User: I have a phage tail protein, from an unclassified member of the Caudoviricetes, and an antibody Fv to improve against it.
Target sequence: METKVKFVEMMSRLLDTDNIYYEMIPEDNKIFPAFAYIFDDQQSTNEIKGSPQNQLILVSFDIATKSVDDLDAIQCKLLSLSGKRNRWFQLVQVVSQADGGTNIETQGDIVTALASITLYS
Starting binder, heavy then light variable domain: VH: QVQLQESGPGLVKPSETLSLTCTVSGGSDGYALYSWVRQPPGKGLEWIGYIDNSGLAVYNPSLKSRLTISVDMSKSQFSLTLSSATAADTAVYYCARGGLLNKVITLSYWGQGTLVTVSS VL: DIVMTQSPLSLPVTPGEPASISCRSSQSLLDDEDDNLLAWYLQKPGQSPQLLIYLASKRASGVPDRFSGSGSGTDFTLKISRVEAEDVGVYYCMQKLEPPLTFGQGTRLEIK

Computed backbone of the complex, before any changes:
């Protein structure tokens, strides 16, 4: 739990925005850039008692911007996270950034992308 | 504008379960922590716990063995149950919401509070 | 648990005069980004707490500029430059560095 709170705060700081949503960016959103994230729970081990398991959290991180230049700047910022460590994360890795949003056909000039982020805690 | 409203019985008998619900209106879809805080009459504030949008809760260790916080996003409600109530649980109970505020999650919106008395 | 200690616990003030409230934490409230995870709340008589200051020094929306926060690490101060009658109530500091979230004991500000 605390790791997820700290992740959201870290991303807000890195991207200089509070416009971050759980699961999806609202369809009526008018403010850009906007972001959404999903924590992919790879470790639901609380139902099974036993030895400790690795604490791995996969994050799907959606990006929506109004320009390719803004998207490029955001992707550079995300790459700067790779290798980061602090008191809440043993390691942060940006695993991949896929350009899913050079497709301008959706919602006018909105440019989108997806980043995959791994949190080791 | 976010508004929070506590509801539930104002009187609880000792050994029974204290149960409260907070209804949230005017909120955004952004990440948030939904918290319970209580204040015994004439005393200070005590954090009970919080729950996030996904239903994961963190409890004050002093209450953890008796405490459950849950969320129902379809009703925009979160709830508190505290089993085995005693007179020490008599307090005004507040619900609160904290979203991102200048990049940090901060409890910005508070309900009006509801007094719960534990008495026979 | 992080212990939050406020002083004074009672603060009688003449209207128009400044007031100062101290909050000390048992451990540093700096996070890895060098922000102090401390907030100040005012609970006016008969009301719920309202946020005044977050991140030790930032005013919440709608809070008058006579309120200011300062400090870092373990020592924090809330100042009111000119106390008004509407400022009466109990002031609480709260840490959000880690659960359990903890409050100071409160400082009761009164007009004398």
């Amino acid at each position: 739990m605390e790791t997820k709170v700290k992740f959201v705060e870290m991303m807000s700081r890195l991207l200089d925005t509070d416009n971050i949503y759980y699961e999806m960016i609202p369809e009526d959103n008018k403010i850009f850039p906007a972001f959404a994230y999903i924590f992919d729970d790879q470790q639901s081990t609380n139902e099974i008692k036993g030895s400790p398991q690795n604490q791995l959290i996969l994050v799907s991180f959606d990006i929506a911007t109004k320009s390719v230049d803004d998207l490029d700047a955001i992707q550079c910022k995300l790459l700067s996270l790779s290798g980061k460590r602090n008191r809440w994360f043993q390691l942060v890795q940006v695993v991949s950034q896929a350009d899913g949003g050079t497709n301008i056909e959706t919602q006018g000039d909105i440019v989108t992308a997806l980043a995959s982020i791994t949190l080791y805690s | 504008q976010v508004q929070l409203q506590e509801s539930g019985p104002g009187l609880v008998k000792p050994s029974e379960t204290l149960s409260l619900t907070c209804t949230v209106s005017g909120g955004s879809d952004g990440y948030a922590l939904y918290s319970w805080v209580r204040q015994p009459p004439g005393k200070g504030l005590e954090w009970i716990g919080y729950i996030d949008n996904s239903g994961l809760a963190v409890y004050n260790p002093s209450l953890k063995s008796r405490l459950t916080i849950s969320v129902d996003m379809s009703k925009s409600q979160f709830s508190l149950t505290l089993s085995s109530a005693t007179a020490a649980d008599t307090a005004v109970y507040y619900c609160a919401r904290g979203g991102l505020l200048n990049k940090v999650i901060t409890l910005s919106y508070w309900g009006q509070g509801t007094l719960v008395t534990v008495s026979s | 648990d992080i212990v939050m200690t406020q002083s004074p616990l009672s603060l009688p003030v003449t209207p128009g005069e400044p007031a100062s409230i101290s909050c000390r934490s048992s451990q540093s409230l700096l996070d890895d980004e060098d922000d102090n995870l401390l907030a100040w709340y005012l609970q006016k008589p008969g009301q719920s707490p309202q946020l005044l200051i977050y991140l030790a020094s930032k005013r919440a929306s709608g809070v008058p500029d006579r309120f200011s926060g300062s400090g870092s690490g373990t020592d924090f101060t809330l100042k009111i430059s000119r106390v008004e009658a509407e400022d009466v109530g109990v002031y609480y500091c709260m840490q959000k560095l880690e659960p359990p979230l903890t409050f100071g004991q409160g400082t009761r500000l009164e007009i004398k």
Where does the antibody sit?

Advisor: Mostly on the target's first helix, E2 to L14, and the strands and loops beside it: I20 to Y22, P26, D28, Y37 and N86 to W88. The site mixes greasy residues (V5, V8, M10, Y21, Y37, W88) with both charges (K4, K6, R13 and R87 against E2, E9, D18 and D28). I'll write HC and LC for the antibody's heavy and light chains, numbered sequentially along each; residues without a chain label are the target's. Structures and effects alike are computed, not measured: each effect I report rests on how a structure prediction model rates the interface.

User: Start with HC D52W plus HC L56I, both in CDR-H2. Compare this variant with the running best: which is predicted to bind the target more tightly?

Advisor: In the starting design, HC D52 has no steady contact, while HC L56 packs on M1 and K4. The reference is predicted to bind more tightly, so it stays the running best. The model doesn't settle on a pose for the variant, so its new contacts can't be read. With two mutations made together, the loss can't be pinned on either.

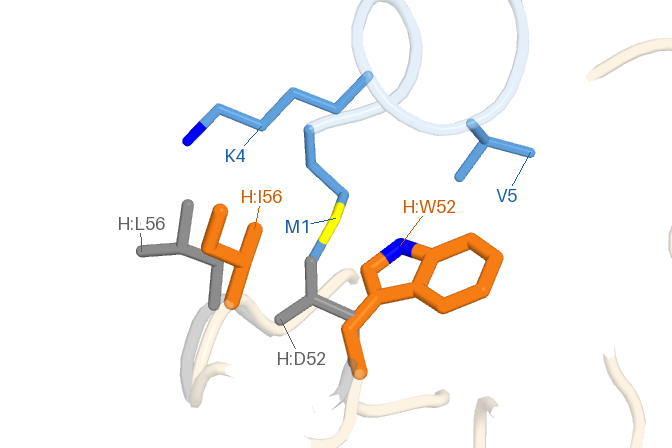
HC L56I and HC D52W laid onto the earlier pose near target M1, K4 and V5, with old side chains gray, new ones orange and target residues blue. The close-ups each come from a single predicted structure, whose polar contacts are dashed; the text goes by what most predictions agree on, which may be fewer bonds.

User: Next, HC Y31R in CDR-H1. How is binding predicted to shift, if at all?

Advisor: HC Y31 packs its aromatic ring on V5, V8 and Y37. The predicted shift is downward, and the running best is unchanged. The arginine variant has no reliable pose. A likely reason is that a charged side chain is a poor replacement for an aromatic one against such a greasy patch.

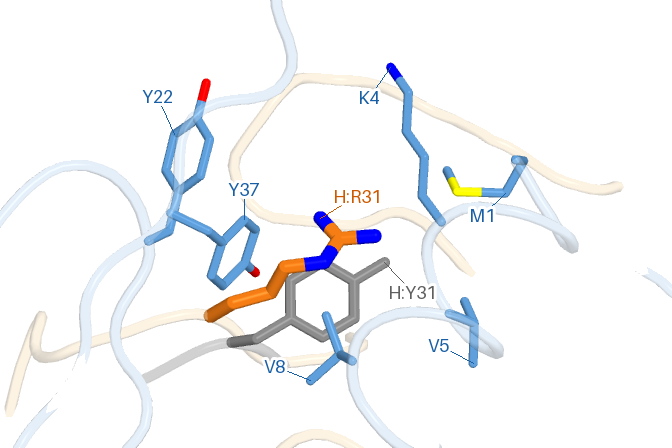
HC Y31R laid onto the earlier pose, with target M1, K4, V5, V8, Y22 and Y37.

User: Now a triple variant: HC D52H, HC L56T and LC L97N. Is it predicted to be harmful or helpful?

Advisor: HC D52 still has no steady partner and HC L56 still covers M1 and K4. LC L97, in CDR-L3, makes only light contact with E2, K6, R87 and W88. The combination is harmful, apparently, by the same prediction, and it isn't carried forward. Again the model gives no dependable placement. Two of the mutations swap a greasy leucine for a smaller or more polar residue, which may cost packing, but the three effects can't be separated.

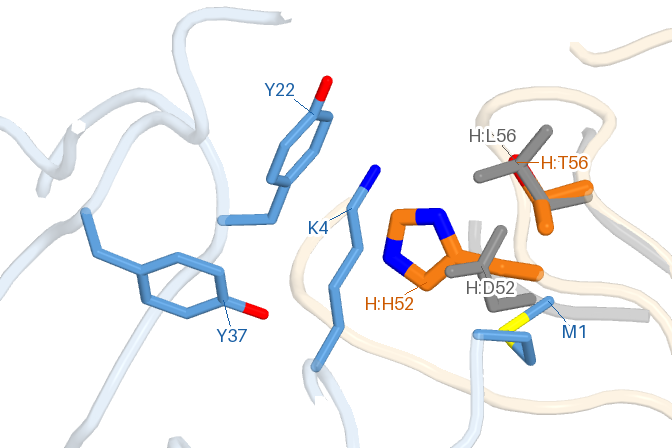
HC L56T and HC D52H laid onto the earlier pose, with target M1, K4, Y22 and Y37.

User: What about HC L100S, LC E33D and LC L97W together? Is that a predicted improvement in binding?

Advisor: HC L100, in CDR-H3, is buried among V8, E9, S12, D18 and I20. LC E33, in CDR-L1, packs on R13 and forms a salt bridge with K84, and LC L97 has the light contacts just described. No, a predicted regression; the starting design remains the running best. The variant's pose is too uncertain to show what replaces those contacts. Serine is smaller and more polar than leucine, so lost packing at HC 100 is a plausible contributor, though the other two mutations could share the blame.

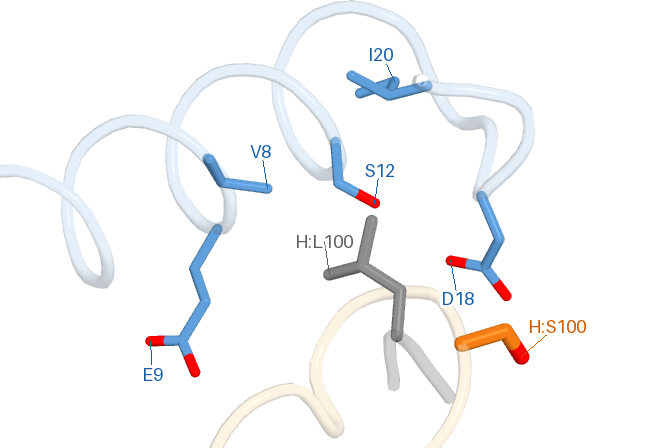
HC L100S laid onto the earlier pose, with target V8, E9, S12, D18 and I20.

User: Take LC D32K alone, in CDR-L1. Which is predicted to bind more tightly, the variant or the running best?

Advisor: LC D32 packs on R87 and forms a salt bridge with it. The running best is predicted to bind more tightly, and it keeps its place. The lysine variant isn't placed with confidence. The charge offers a simple inference: lysine would replace an attraction to R87 with a repulsion.

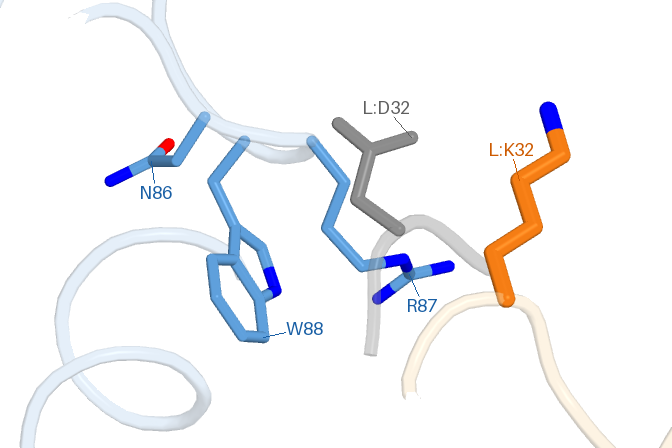
LC D32K beside target N86, R87 and W88.

User: And HC K103G, in CDR-H3? How is binding predicted to shift?

Advisor: HC K103 looks busy: it packs on S12, R13 and D16, forms a salt bridge with D16, and makes a backbone hydrogen bond to D18. Even so, the predicted shift is upward, and HC K103G becomes part of the running best. Glycine only grazes E9, S12, R13 and D18. The contact list doesn't explain a gain, since contacts are lost. One possibility is that removing a positive charge from beside R13 helps more than losing the salt bridge hurts.

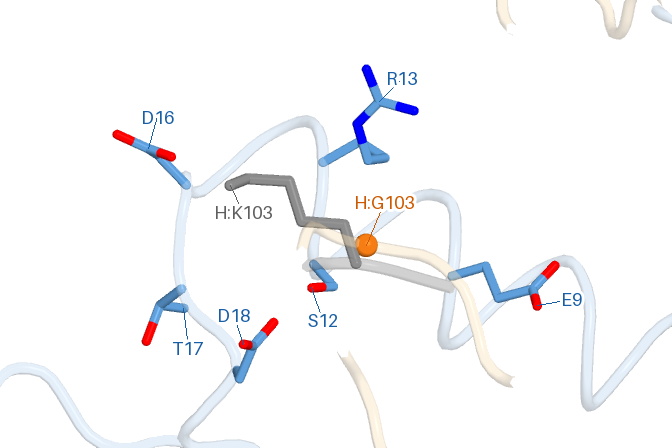
HC K103G, with target E9, S12, R13, D16, T17 and D18.

User: On that design, try HC L56Y. Is it predicted to be harmful or helpful?

Advisor: HC L56 now packs on K4 alone. The mutation is neither, apparently, in the prediction, so the running best keeps its leucine. Tyrosine still packs on K4, and its side chain adds a hydrogen bond to the backbone of M1. That extra bond brings no predicted benefit, and the contacts don't say why.

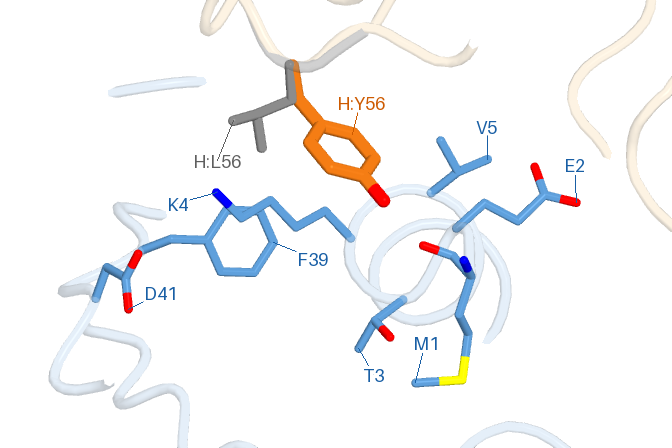
HC L56Y, with target M1, E2, T3, K4, V5, F39 and D41.

User: LC L97Y, by itself. Does it represent a predicted improvement?

Advisor: LC L97 now makes a backbone hydrogen bond to K6 and packs on R87 and W88. No; predicted binding is neither better nor worse, and leucine stays. Tyrosine packs on R87, but the contacts with K6 and W88 are gone from the model. Its larger aromatic surface may make up for them.

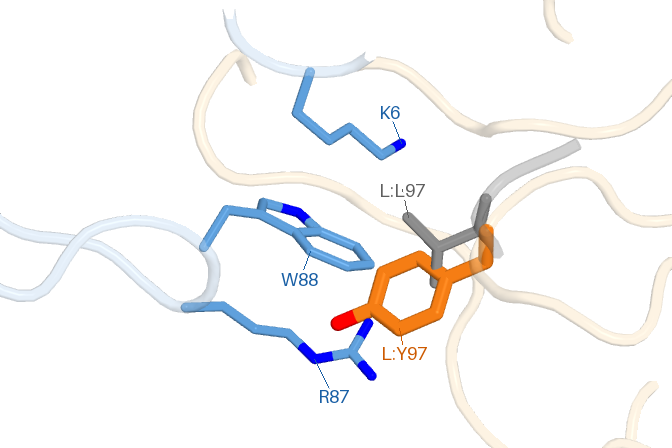
LC L97Y, with target K6, R87 and W88.

User: Two positions along in CDR-L3, LC P99T. Variant or running best: which is predicted to bind more tightly?

Advisor: LC P99 packs on E2 and does nothing else there. The LC P99T variant is predicted to bind more tightly, and it becomes the running best. Threonine keeps the packing and adds two hydrogen bonds to E2, one of them from its backbone. Elsewhere, HC V58 now packs on E2 and LC K96 gains a backbone hydrogen bond to K6, while HC L100 loses its contact with V8. The likely reason is polarity: threonine has a hydroxyl to offer the charged E2, and proline has none.

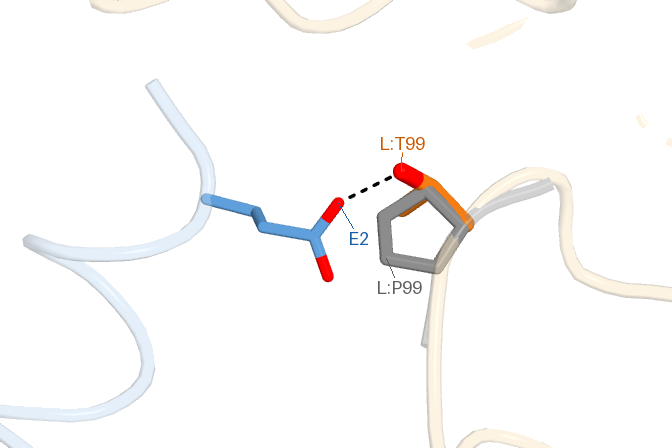
LC P99T beside target E2.

User: Now HC G30A, LC E33F and LC L97Y together. How is binding predicted to shift?

Advisor: HC G30 only brushes I20 and Y21. LC E33 packs on R13 and has its salt bridge with K84. LC L97 packs on R87 and makes a backbone hydrogen bond to K6. The predicted shift is upward, and all three mutations are carried forward. HC A30 now packs on Y21, LC F33 on M10 and R13, and LC Y97 on W88 while keeping the bond to K6. Added greasy contact is a reasonable explanation, but no single mutation can claim the gain. LC L97Y was neutral alone, though in an earlier design.

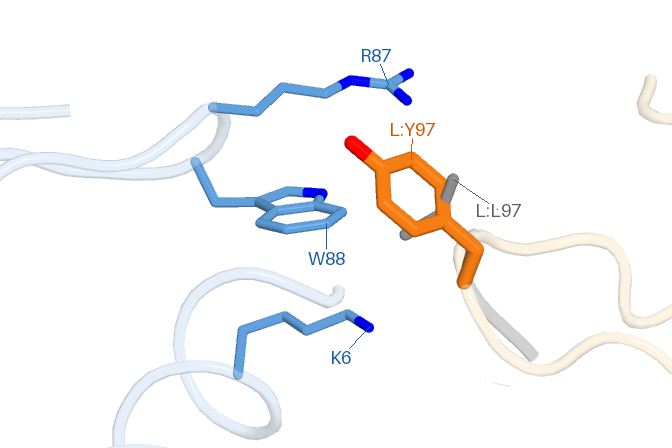
LC L97Y in the triple variant, with target K6, R87 and W88.

User: What if HC 103 goes back to lysine, HC G103K? Is that predicted to be harmful or helpful?

Advisor: HC G103 makes only faint contact with E9, S12, R13 and D18. Harmful, apparently, and by a large predicted margin; glycine stays in the running best. The lysine variant has no trustworthy pose. This agrees with the earlier swap in the other direction, and a positive charge near R13 remains a possible reason, not a proven one.

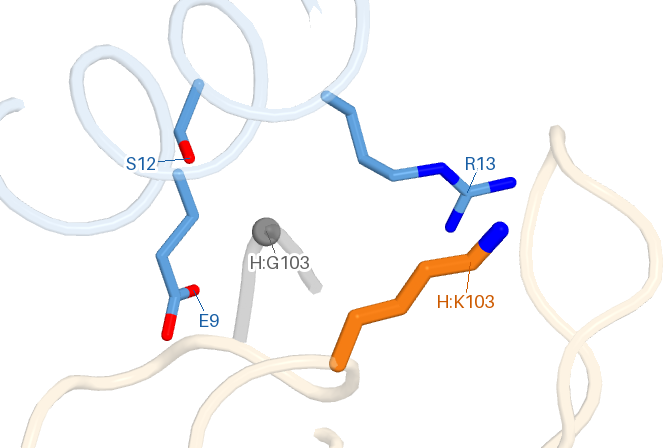
HC G103K laid onto the earlier pose, with target E9, S12 and R13.

User: LC K58N, in CDR-L2. Is it a predicted improvement in binding?

Advisor: LC K58 has no steady contact with the target. No; binding is predicted to be neither better nor worse, and the running best is unchanged. Asparagine finds no steady partner either, which fits the flat result.

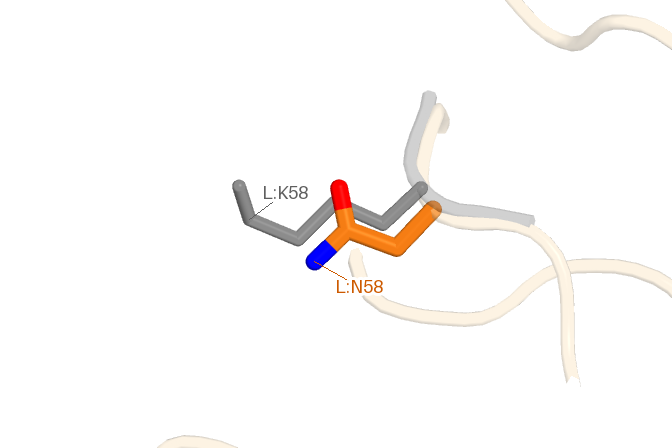
LC K58N, with no target residue close enough to be drawn.

User: LC F33Y, then. Which is predicted to bind more tightly, this variant or the running best?

Advisor: LC F33 packs on M10 and R13. Neither; they look equivalent in the prediction, and phenylalanine is kept. Tyrosine packs on the same two residues, and LC Y97 picks up a hydrogen bond to R87. Both side chains are large and aromatic, which probably explains the similarity.

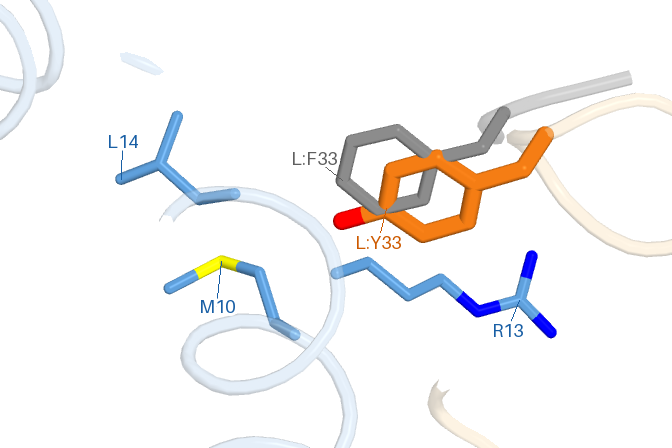
LC F33Y, with target M10, R13 and L14.

User: Next, HC D29R in CDR-H1 with HC I105V in CDR-H3. How is binding predicted to shift?

Advisor: HC D29 packs on Y21, and HC I105 makes a backbone hydrogen bond to E9. The predicted shift is upward, and both mutations enter the running best. HC R29 packs on Y21 and P26 and forms a salt bridge with D28; HC V105 keeps the bond to E9. Arginine's positive charge suits D28 better than aspartate's negative one, so it may well contribute, but the pair wasn't separated.

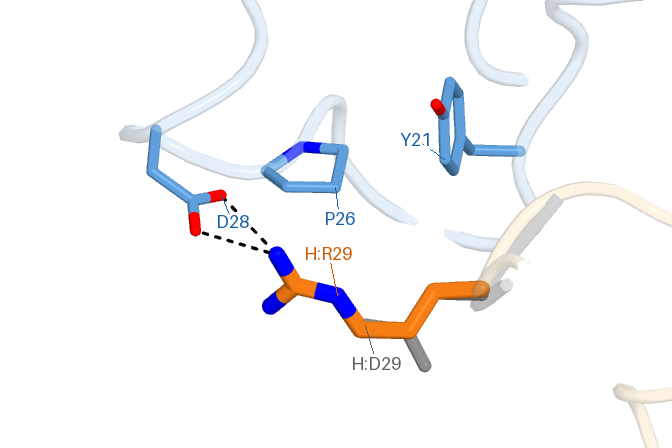
HC D29R, with target Y21, P26 and D28.

User: HC Y31G with LC D31E: is that predicted to be harmful or helpful?

Advisor: HC Y31 packs on V8 and Y37 and shares a backbone hydrogen bond with I20. LC D31 forms a salt bridge with R13. Harmful, apparently, and the predicted loss is large; neither mutation is kept. HC G31 retains only the backbone bond, while LC E31 trades its salt bridge for a hydrogen bond to W88. HC R29 also loses Y21, P26 and D28. HC L100 regains V8, and HC N102 and HC G103 gain backbone bonds to D18, but that evidently doesn't compensate. Losing the tyrosine's bulk is a likely factor, though LC D31E may matter too.

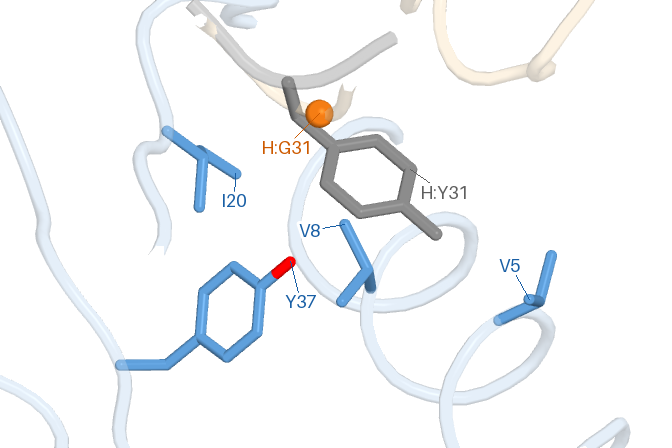
HC Y31G, with target V5, V8, I20 and Y37.

User: LC K96T, in CDR-L3. Does it represent a predicted improvement?

Advisor: LC K96 forms a salt bridge with E9 and a backbone hydrogen bond to K6, whose like charge sits close by. No; predicted binding is neither better nor worse, and lysine remains. Threonine keeps only the backbone bond. Losing the attraction to E9 and the repulsion from K6 may roughly cancel.

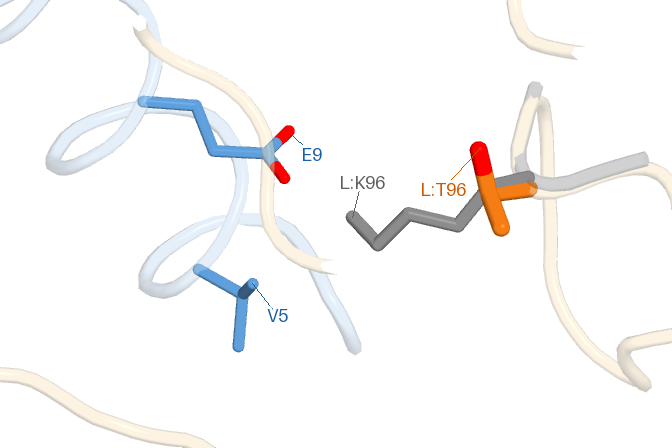
LC K96T, with target V5 and E9.

User: And LC D34G, in CDR-L1? Which is predicted to bind more tightly?

Advisor: LC D34 has no steady target contact. Neither; the two look equivalent in the prediction, and aspartate stays. Glycine makes no steady contact either, so there is little here to change.

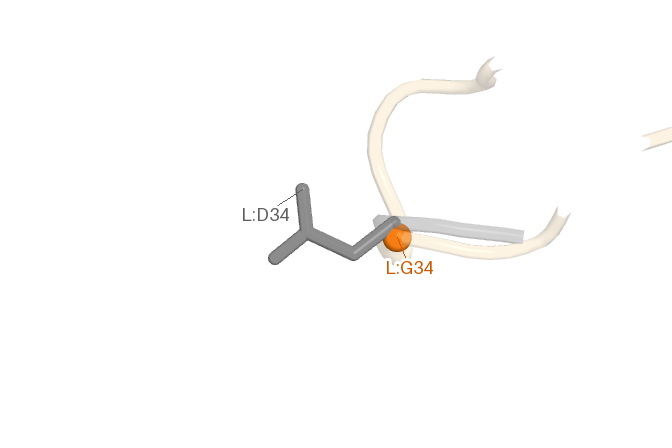
LC D34G, with no target residue close enough to be drawn.

User: So which design is the overall best?

Advisor: The one carrying HC D29R, G30A, K103G and I105V with LC E33F, L97Y and P99T. It is predicted to bind far better than the start, with a confidently modelled interface. Whether it really binds is unknown.
Final sequence: VH: QVQLQESGPGLVKPSETLSLTCTVSGGSRAYALYSWVRQPPGKGLEWIGYIDNSGLAVYNPSLKSRLTISVDMSKSQFSLTLSSATAADTAVYYCARGGLLNGVVTLSYWGQGTLVTVSS VL: DIVMTQSPLSLPVTPGEPASISCRSSQSLLDDFDDNLLAWYLQKPGQSPQLLIYLASKRASGVPDRFSGSGSGTDFTLKISRVEAEDVGVYYCMQKYETPLTFGQGTRLEIK

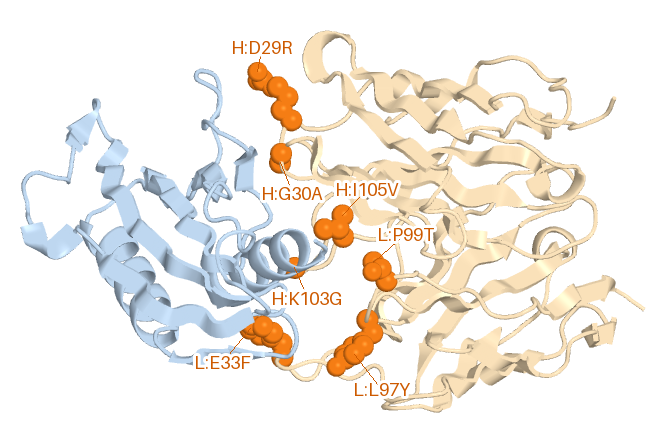
The whole final complex, target pale blue and binder pale orange, with side chains that differ from the start as orange spheres.

User: What does this target want from a binder?

Advisor: The predictions favor an aromatic residue at HC 31, against V8 and Y37: arginine there lost alone, and glycine lost heavily alongside another mutation. They favor glycine over lysine at HC 103, near R13, in both directions tested. At LC 99 they favor threonine, which can hydrogen-bond to E2.

Other lessons are less certain. A greasy residue at HC 100 looks sensible among V8 and I20, but serine was tried only in a group. Arginine at HC 29, facing D28, and an aromatic at LC 33, over M10 and R13, both arrived in winning combinations. At LC 33, phenylalanine and tyrosine look interchangeable. At HC 56, leucine and tyrosine look equivalent, while isoleucine and threonine appeared only in losing groups. LC 97 accepts leucine or tyrosine.

Near R87, the predictions favor keeping the negative charge of LC D32 and avoiding lysine. The acids LC D31 and LC D35 both pair with R13 in the final model, though LC D35 was never varied. LC 96 tolerates threonine, and LC 58 and LC 34, which touch nothing steadily, offered no gain in the changes tried. Above all, a longer contact list isn't a goal in itself: HC K103G lost contacts and was still predicted to bind better.